# Nanobody replacements against a DUF190 domain-containing protein

The target is a DUF190 domain-containing protein from Methylothermaceae.

Target sequence: MSQNHQLVRIYTLEGEAPVDDVLRFLHDEERVSGVTLIRAVAGYGDSGKLHTTALLSLSLQLPLIIEFFDTSERVAAVIPRLRERFELRHIVHWPVTVDAP

Starting nanobody, numbered sequentially like the target: EVQLVESGGGLVQAGDSLRLSCTASGRTFGLRFYAWFRQAPGKEREFVSVIRVSRGKTDYADSVRGRFSISADSAKNTVYLQMNSLKPEDTAVYYCAVASYLDPDGRASQGSVVHWGQGTQVTVSS

Here is the predicted structure of the unmutated complex.
Amino acid sequence: MSQNHQLVRIYTLEGEAPVDDVLRFLHDEERVSGVTLIRAVAGYGDSGKLHTTALLSLSLQLPLIIEFFDTSERVAAVIPRLRERFELRHIVHWPVTVDAP
Amino acid sequence: EVQLVESGGGLVQAGDSLRLSCTASGRTFGLRFYAWFRQAPGKEREFVSVIRVSRGKTDYADSVRGRFSISADSAKNTVYLQMNSLKPEDTAVYYCAVASYLDPDGRASQGSVVHWGQGTQVTVSS
Repeated sequence: MSQNHQLVRIYTLEGEAPVDDVLRFLHDEERVSGVTLIRAVAGYGDSGKLHTTALLSLSLQLPLIIEFFDTSERVAAVIPRLRERFELRHIVHWPVTVDAP
Repeated sequence: EVQLVESGGGLVQAGDSLRLSCTASGRTFGLRFYAWFRQAPGKEREFVSVIRVSRGKTDYADSVRGRFSISADSAKNTVYLQMNSLKPEDTAVYYCAVASYLDPDGRASQGSVVHWGQGTQVTVSS
């Protein structure tokens, strides 16, 4: 039987958000069910500037997605705490079904 | 890379006021937590004040609450610390800092700082 769950994605750029600290917060303090970091090869955000692997320099900022899911009740509690602790721009979430074994 | 340049330090008498400035380089000034820390001789660097620029939300160490005021001017990429009713105990090197997150109490700790300024000396004589 599935429970009501939400999948959350935090869209950011490499070097812009404190990714390790966000992962630690989600794992150690909030104890969400699982967290995955996804590094993209290209993308753009509010600035419209394309971020890509075309230049492998110290100034390259690739798009990153911090993704996790948990019950809808847990997600509703976590998102405000996440926004209070960190300056995060885009947090997207939507309902999902988790198939338990 | 963010660079932080403090200015405004100096020698003043107890009861005087002083305003520190911190000019930040780089992108996303309005999307950061800026903090002031201070370090007196022989002591650990301690939290003074923090501002969440996007919301204008501020907090202060208890020892300076009511006397110090932090503010930001996004047009100038500058954070200010207005210090009123200065005491000899306020003598320290003051550091501007960027924090990547806040404590549950809404303050910054040294562990949350990702960039430090070079510091400016404030000396309060009796």

Every structure and outcome here reflects how a predictive model sees the interface, and none comes from a laboratory measurement.

## The binder loops around target Arg85 and Glu87

Q: What happens when the starting binder receives Phe33Ile, Lys57His, Leu102Asp and Pro104Trp?

A: The mutant is predicted to weaken binding. Originally, Phe33 in CDR1 rests against target Phe86 and Glu87, and Lys57 in CDR2 forms a salt bridge with target Glu84. In CDR3, Leu102 hydrogen-bonds through its backbone to target Arg85, which Pro104 also touches. The mutant cannot be placed reliably, so its contacts are unknown. Losing a ring and a positive charge may both matter.

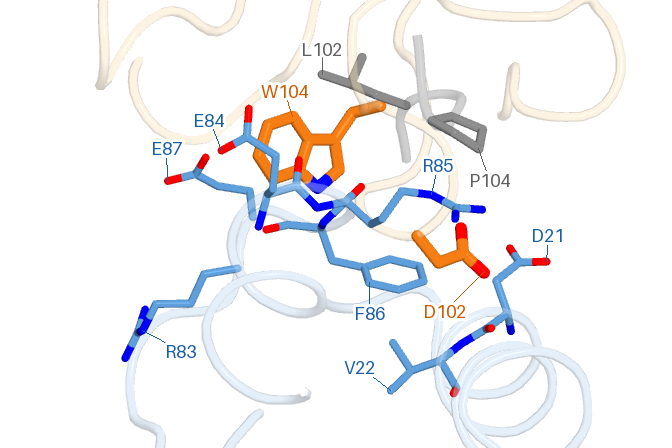
Leu102Asp and Pro104Trp are overlaid on the earlier pose near target Glu84, Arg85 and Phe86, with old side chains gray, new ones orange and target residues blue. Each close-up shows one of several predicted models, with close polar atoms joined by dashes; the discussion ignores those that don't recur across predictions.

Q: How does the starting design respond to Leu31Thr, Ser54Val, Ser100Asn and Asp103Tyr?

A: The predicted effect is negative. In the starting design, Leu31 lies against target Arg89, Ser54 hydrogen-bonds to target Glu87, and Asp103 grazes target Arg85. Ser100 touches target Pro18 and hydrogen-bonds to target Asp21. No dependable binding mode emerges for the mutant, although valine plainly lacks the hydroxyl that Ser54 offers.

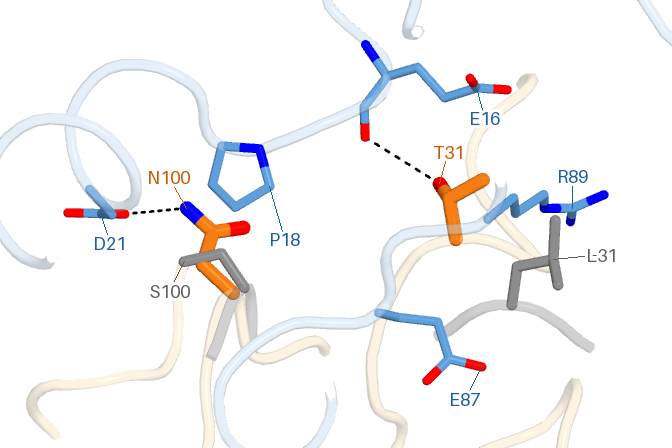
Ser100Asn and Leu31Thr appear with target Pro18, Asp21, Glu87 and Arg89.

Q: What do Phe33Lys and Ser100Phe do together?

A: They are predicted to impair binding, and the mutant's position is uncertain. Lysine could in principle pair with target Glu87, but it gives up the flat ring that meets target Phe86. Phenylalanine at 100 has no side-chain donor for target Asp21. Either loss could be responsible.

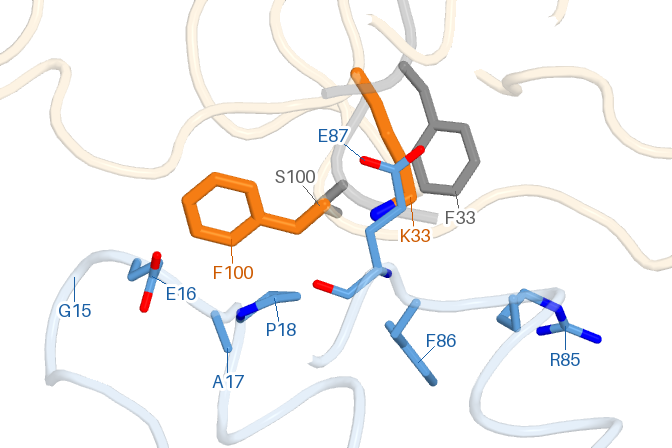
Ser100Phe and Phe33Lys are shown near target Pro18, Phe86 and Glu87.

Q: What follows from making CDR1 more acidic with Leu31Glu and Phe33Glu?

A: This pair is predicted to weaken binding. Glu31 might complement target Arg89, but Glu33 puts a negative charge where a ring lay against target Phe86 and Glu87. Repulsion is a reasonable guess, with no trustworthy structure to check it against.

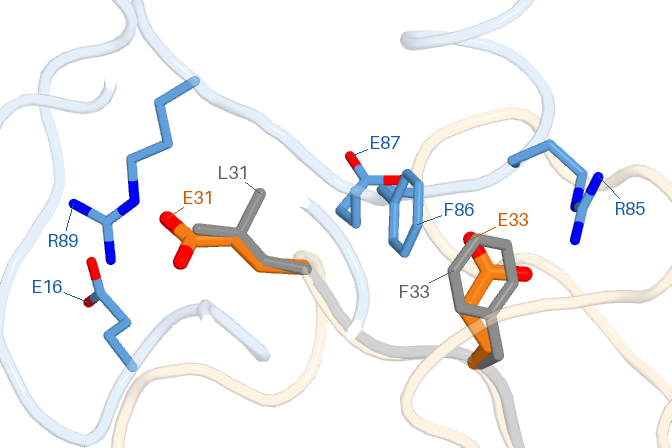
Leu31Glu and Phe33Glu are superimposed on the earlier pose beside target Phe86, Glu87 and Arg89.

## CDR3 and the surface around target Asp21

Q: How do Tyr101Leu and Pro104Glu affect the starting design?

A: They are predicted to impair binding. The Tyr101 ring contacts target Asp21 and Phe86, a span that leucine may cover poorly. Glutamate could attract target Arg85, but replacing proline also removes a restraint on the loop's backbone. How this mutant would dock is unresolved.

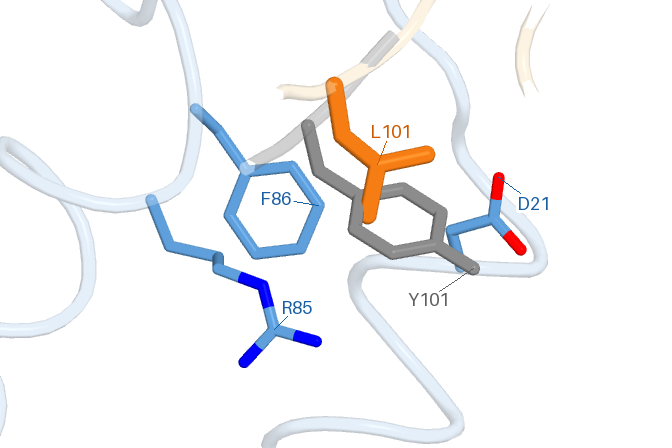
Tyr101Leu is drawn with target Asp21, Arg85 and Phe86.

Q: What is the effect of combining Leu31Lys, Arg52His, Lys57Ile and Ser100Tyr?

A: The predicted effect is negative, and no convincing complex forms. Arg52 in CDR2 normally hydrogen-bonds to the backbone of target Arg83, Glu84 and Phe86, at the end of a helix, and forms a salt bridge with target Glu87. The shorter, mostly neutral histidine is unlikely to do all that. Ile57 cannot pair with target Glu84, and Lys31 brings a like charge toward target Arg89.

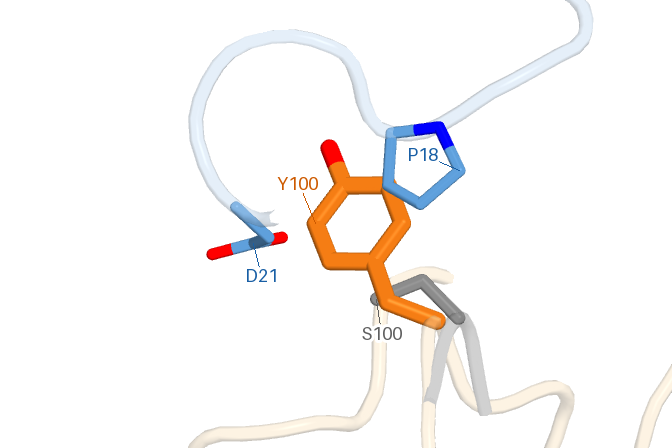
Ser100Tyr is laid onto the earlier pose next to target Pro18 and Asp21.

Q: What about Ser100Tyr paired with Phe33Leu?

A: This mutant is predicted to weaken binding, so the starting sequence remains the best design so far. Leucine keeps position 33 hydrophobic but offers target Phe86 no ring. Tyrosine keeps a hydroxyl at 100 but holds it much farther out than serine does, perhaps missing target Asp21. Without a settled pose, these remain inferences.

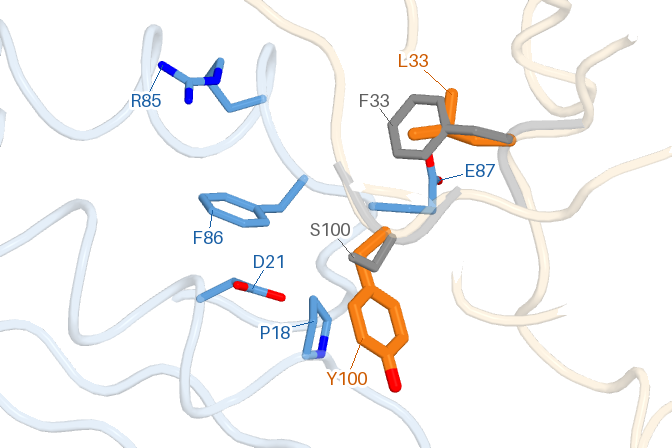
Ser100Tyr and Phe33Leu are overlaid on the earlier pose near target Pro18, Asp21, Phe86 and Glu87.

Q: What happens with Leu31Met and Ser100Lys?

A: The pair is predicted to improve binding, and both replacements carry forward in the new best design so far. Lys100 keeps serine's contact with target Pro18, lies along target Asp21 and forms a salt bridge with it in place of the hydrogen bond. Met31 retains target Arg89 and also reaches target Glu87. A flexible, positive side chain suits an aspartate, but both positions gain contacts, so neither earns sole credit.

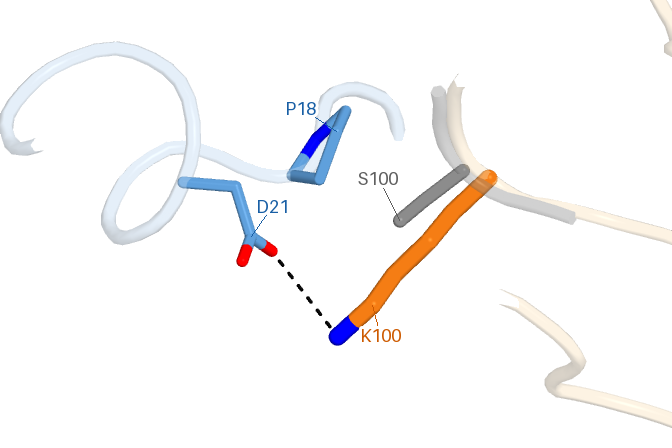
Ser100Lys is shown with target Pro18 and Asp21.

## The target's helix end and adjoining loop

Q: With Met31 and Lys100 in place, what do Arg52Asp, Ser54Tyr, Asp103Glu and Pro104Glu do?

A: They are predicted to impair binding severely, leaving no credible pose. Aspartate at 52 cannot donate arginine's hydrogen bonds, and it would face backbone carbonyls and target Glu87 with a negative charge. That is a likely cost, though Tyr54 also replaces a compact partner of target Glu87 and Glu104 removes the proline beside target Arg85.

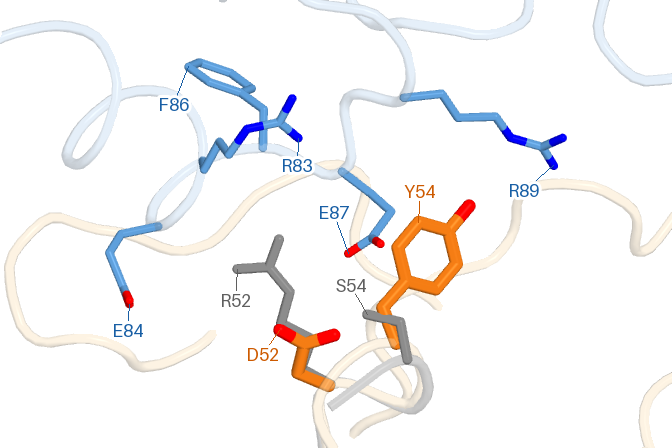
Arg52Asp and Ser54Tyr are superimposed on the earlier pose by target Arg83, Glu84, Phe86 and Glu87.

Q: How does the best design so far respond to Leu102Phe and Pro104Phe?

A: The predicted effect is strongly negative. Leu102 holds target Arg85 through backbone hydrogen bonds, which phenylalanine could also make in principle. Added bulk or the missing proline may shift CDR3 out of alignment, but the modelled complex is too uncertain to tell.

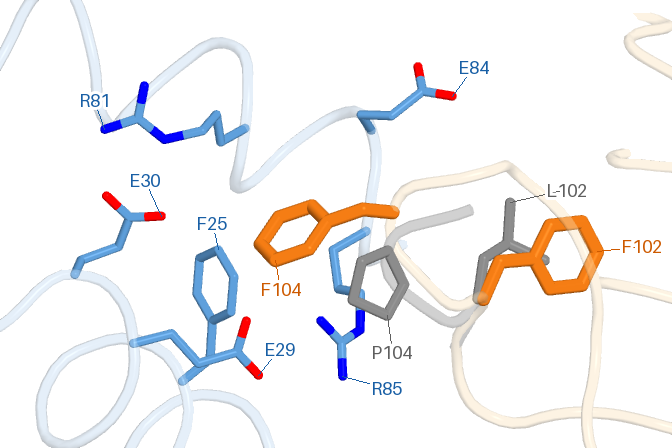
Leu102Phe and Pro104Phe appear with target Phe25, Glu29, Glu84 and Arg85.

Q: What results from Ser54Thr and Tyr101Trp?

A: Together they are predicted to weaken binding greatly. Threonine retains a hydroxyl for target Glu87, and tryptophan retains an aromatic face for target Asp21 and Phe86, yet the mutant finds no reliable placement. Both are larger than the residues they replace, so at least one site may have little spare room.

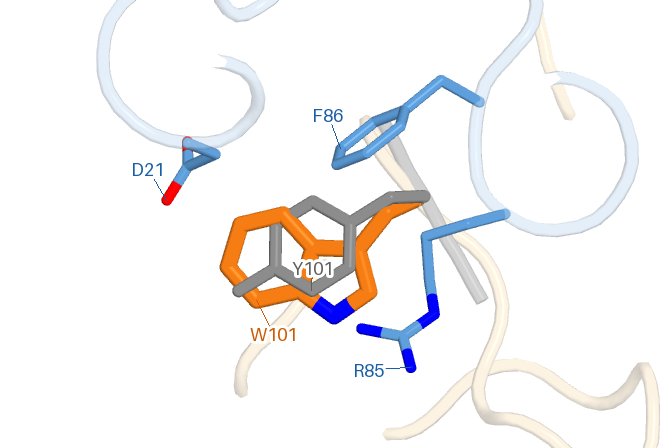
Tyr101Trp is drawn beside target Asp21, Arg85 and Phe86.

Q: What do Met31Arg and Leu102Glu do to the best design so far?

A: Their predicted effect is negative and large. Met31 touches both target Glu87 and Arg89, so arginine there would meet one opposite and one like charge. Glu102 might attract target Arg85 but would also sit near target Glu84. The new contacts cannot be determined, and the old ones do not settle the cause.

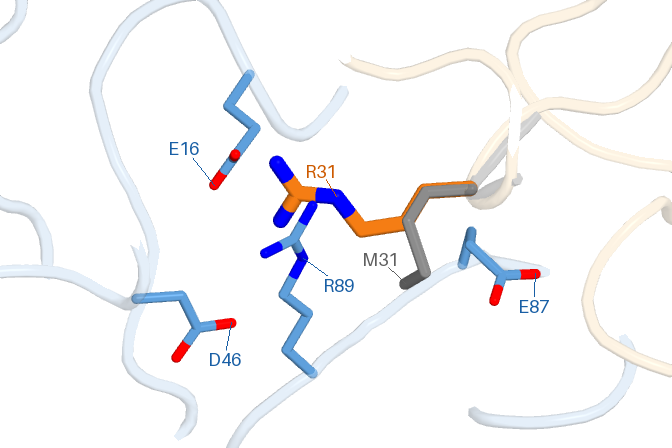
Met31Arg is overlaid on the earlier pose near target Glu16, Glu87 and Arg89.

Q: How does Leu102Phe fare alongside Pro104Val?

A: The mutant is predicted to impair binding sharply, again without a dependable pose. Valine is close to proline in size, so a bulky residue at 104 is not needed for the loss. The ring at 102 or a looser backbone could still disturb the contacts with target Arg85.

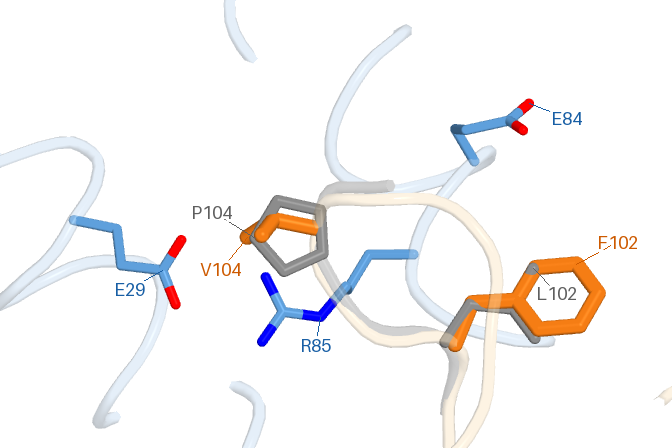
Leu102Phe and Pro104Val are shown with target Glu29, Glu84 and Arg85.

Q: What is the outcome of Arg52Lys, Ser54Ala, Tyr101Phe and Asp103Ser?

A: The set is predicted to weaken binding greatly, and its docking is unclear. Lysine keeps the charge at 52 but lacks arginine's broad guanidinium group, which can reach several target backbone carbonyls at once. Ala54 loses the hydroxyl that bonds to target Glu87. Phe101 keeps its ring and Ser103 alters only a marginal contact, making CDR2 the likelier source of the loss.

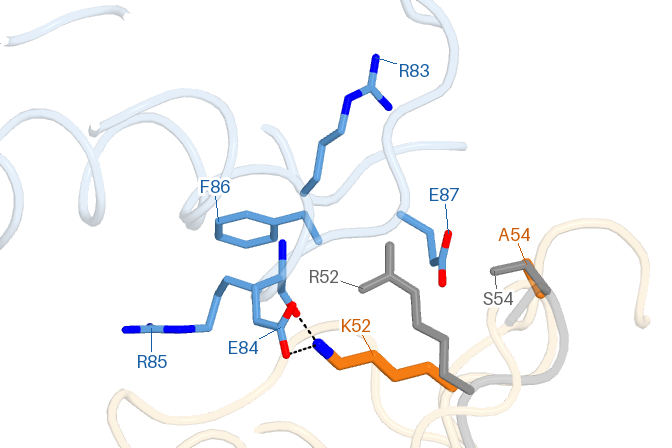
Arg52Lys and Ser54Ala appear near target Arg83, Glu84, Phe86 and Glu87.

Q: What happens when Lys100Ser accompanies Leu102Phe?

A: The predicted effect is strongly negative, with no well-defined complex. Returning to serine removes the salt bridge with target Asp21. Leu102Phe has now appeared in three mutants predicted to bind much more weakly, this time with Pro104 intact. That casts suspicion on it, though it is never tested alone.

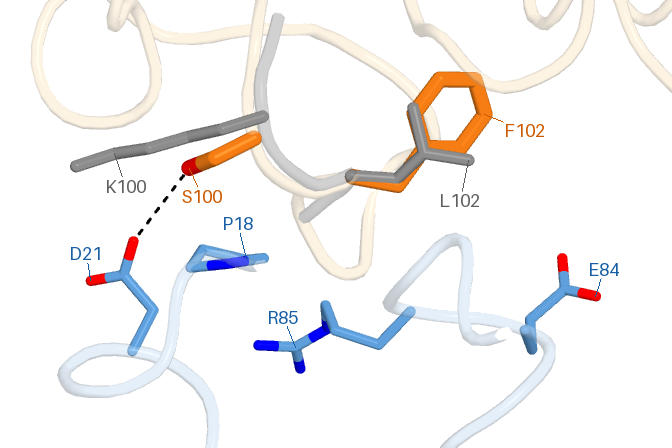
Lys100Ser and Leu102Phe are drawn with target Pro18, Asp21, Glu84 and Arg85.

## CDR1 and the central contacts

Q: What do Arg32Ser, Tyr101Phe, Gln110Leu and Val114Ser do together?

A: They are predicted to strengthen binding, and all four join the best design so far. Phe101 contacts target Asp21 and Phe86 just as tyrosine does, so the hydroxyl appears dispensable. Ser32 brushes target Glu87, whereas Arg32 has no lasting contact. Positions 110 and 114 in CDR3 make no persistent contact before or after. These small differences do not explain the gain.

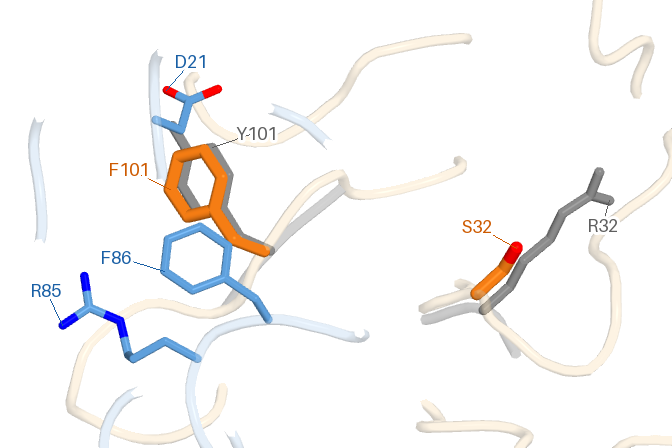
Tyr101Phe and Arg32Ser are shown, along with target Asp21, Arg85 and Phe86.

Q: How does this updated design respond to Arg27Thr and Arg52Tyr?

A: The pair is predicted to impair binding severely, and the binder's placement becomes uncertain. Arg27, which hydrogen-bonds to target Gln61 in the starting design, only grazes it by now. The likelier cost is at 52, where neutral tyrosine cannot reproduce the salt bridge to target Glu87 or the full set of bonds to the target backbone.

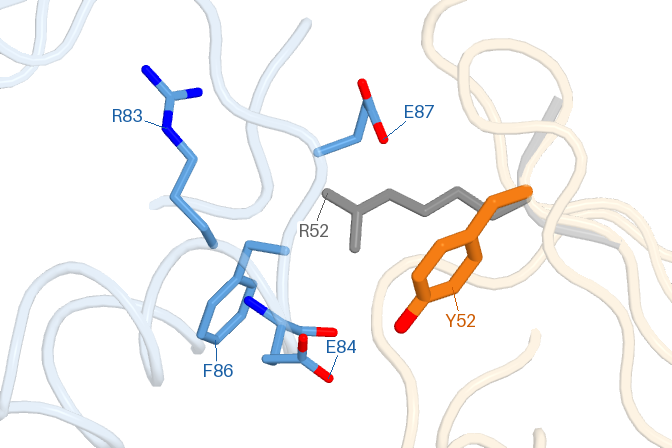
Arg52Tyr is laid onto the earlier pose beside target Arg83, Glu84, Phe86 and Glu87.

Q: What follows from Arg55Glu and Phe101Leu?

A: A large negative effect is predicted, with no reliable pose. Arg55 in CDR2 starts out in a salt bridge with target Glu84 and now only skims it and target Arg83, but a glutamate there could still be repelled by that acid. Leu101 again removes the ring between target Asp21 and Phe86. Either replacement could contribute.

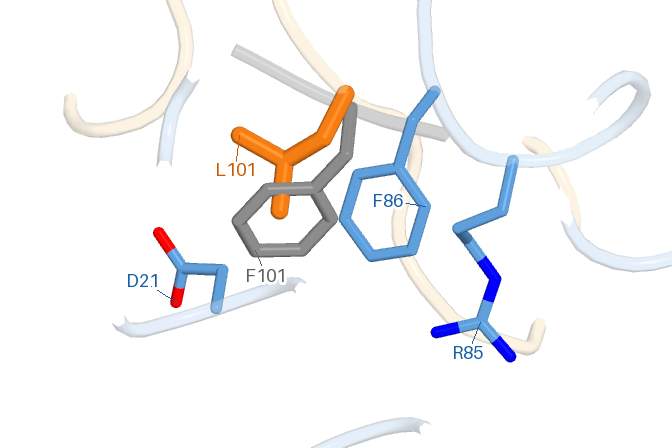
Phe101Leu is drawn with target Asp21, Arg85 and Phe86.

Q: What is the effect of Arg27Leu and Met31Val?

A: The mutant is predicted to improve binding, and both replacements are kept. Neither new side chain contacts the target consistently, so the light touch on target Gln61 and methionine's contacts with target Glu87 and Arg89 are lost. Their neighbors gain instead: binder Thr28 meets target Gln61, and binder Phe29 settles against target Leu13 and Gly15. The pair probably lets CDR1 sit differently, bringing its own phenylalanine onto the target.

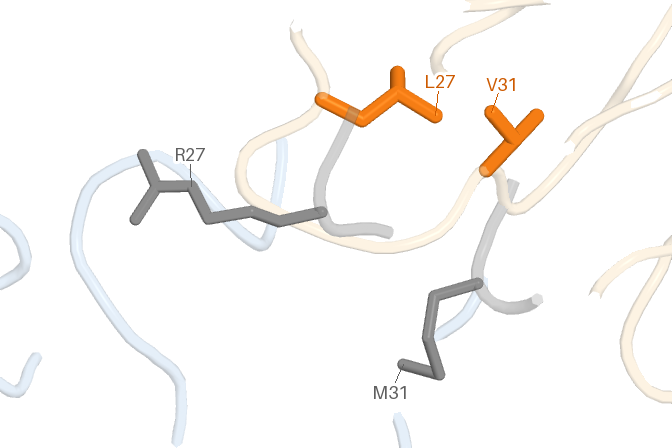
Met31Val and Arg27Leu are shown with the old binder laid onto the new pose, and no target residue is close enough to be drawn.

## The whole interface

The best design overall carries Arg27Leu, Leu31Val, Arg32Ser, Ser100Lys, Tyr101Phe, Gln110Leu and Val114Ser. It is predicted to bind far more strongly than the starting nanobody, and its interface is modelled with confidence.

Final sequence: EVQLVESGGGLVQAGDSLRLSCTASGLTFGVSFYAWFRQAPGKEREFVSVIRVSRGKTDYADSVRGRFSISADSAKNTVYLQMNSLKPEDTAVYYCAVAKFLDPDGRASLGSVSHWGQGTQVTVSS

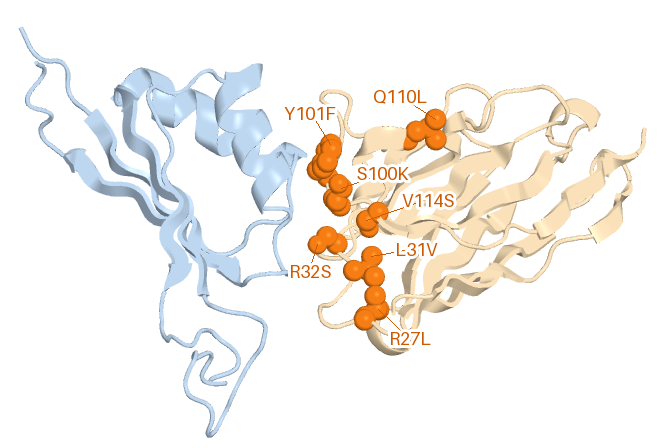
The final complex shows the target in pale blue and the binder in pale orange, with side chains that differ from the start as orange spheres.

Because every mutant combines replacements, the preferences at individual positions are inferences. Around the target's helix end, from Arg83 to Glu87, the predictions favor arginine at binder position 52 for both backbone hydrogen bonds and a salt bridge. They also favor a small hydroxyl at 54 for target Glu87 and phenylalanine at 33 against target Phe86 and Glu87.

In CDR3, they favor lysine at 100 to pair with target Asp21, and a phenylalanine or tyrosine ring at 101 between target Asp21 and Phe86. Leu102 and Pro104 are best retained, presumably to keep the backbone aligned with target Arg85. In CDR1, the favored arrangement has hydrophobic residues at 27 and 31, Thr28 against target Gln61, and Phe29 against target Leu13, Gly15, Glu16 and Gln61.

The predictions argue against replacing Arg52, even with lysine, and against removing the rings at 33 and 101. They also discourage extra bulk at 54, 100, 101, 102 or 104 in the form of larger aromatic side chains, and new negative charges near target Glu84 and Glu87.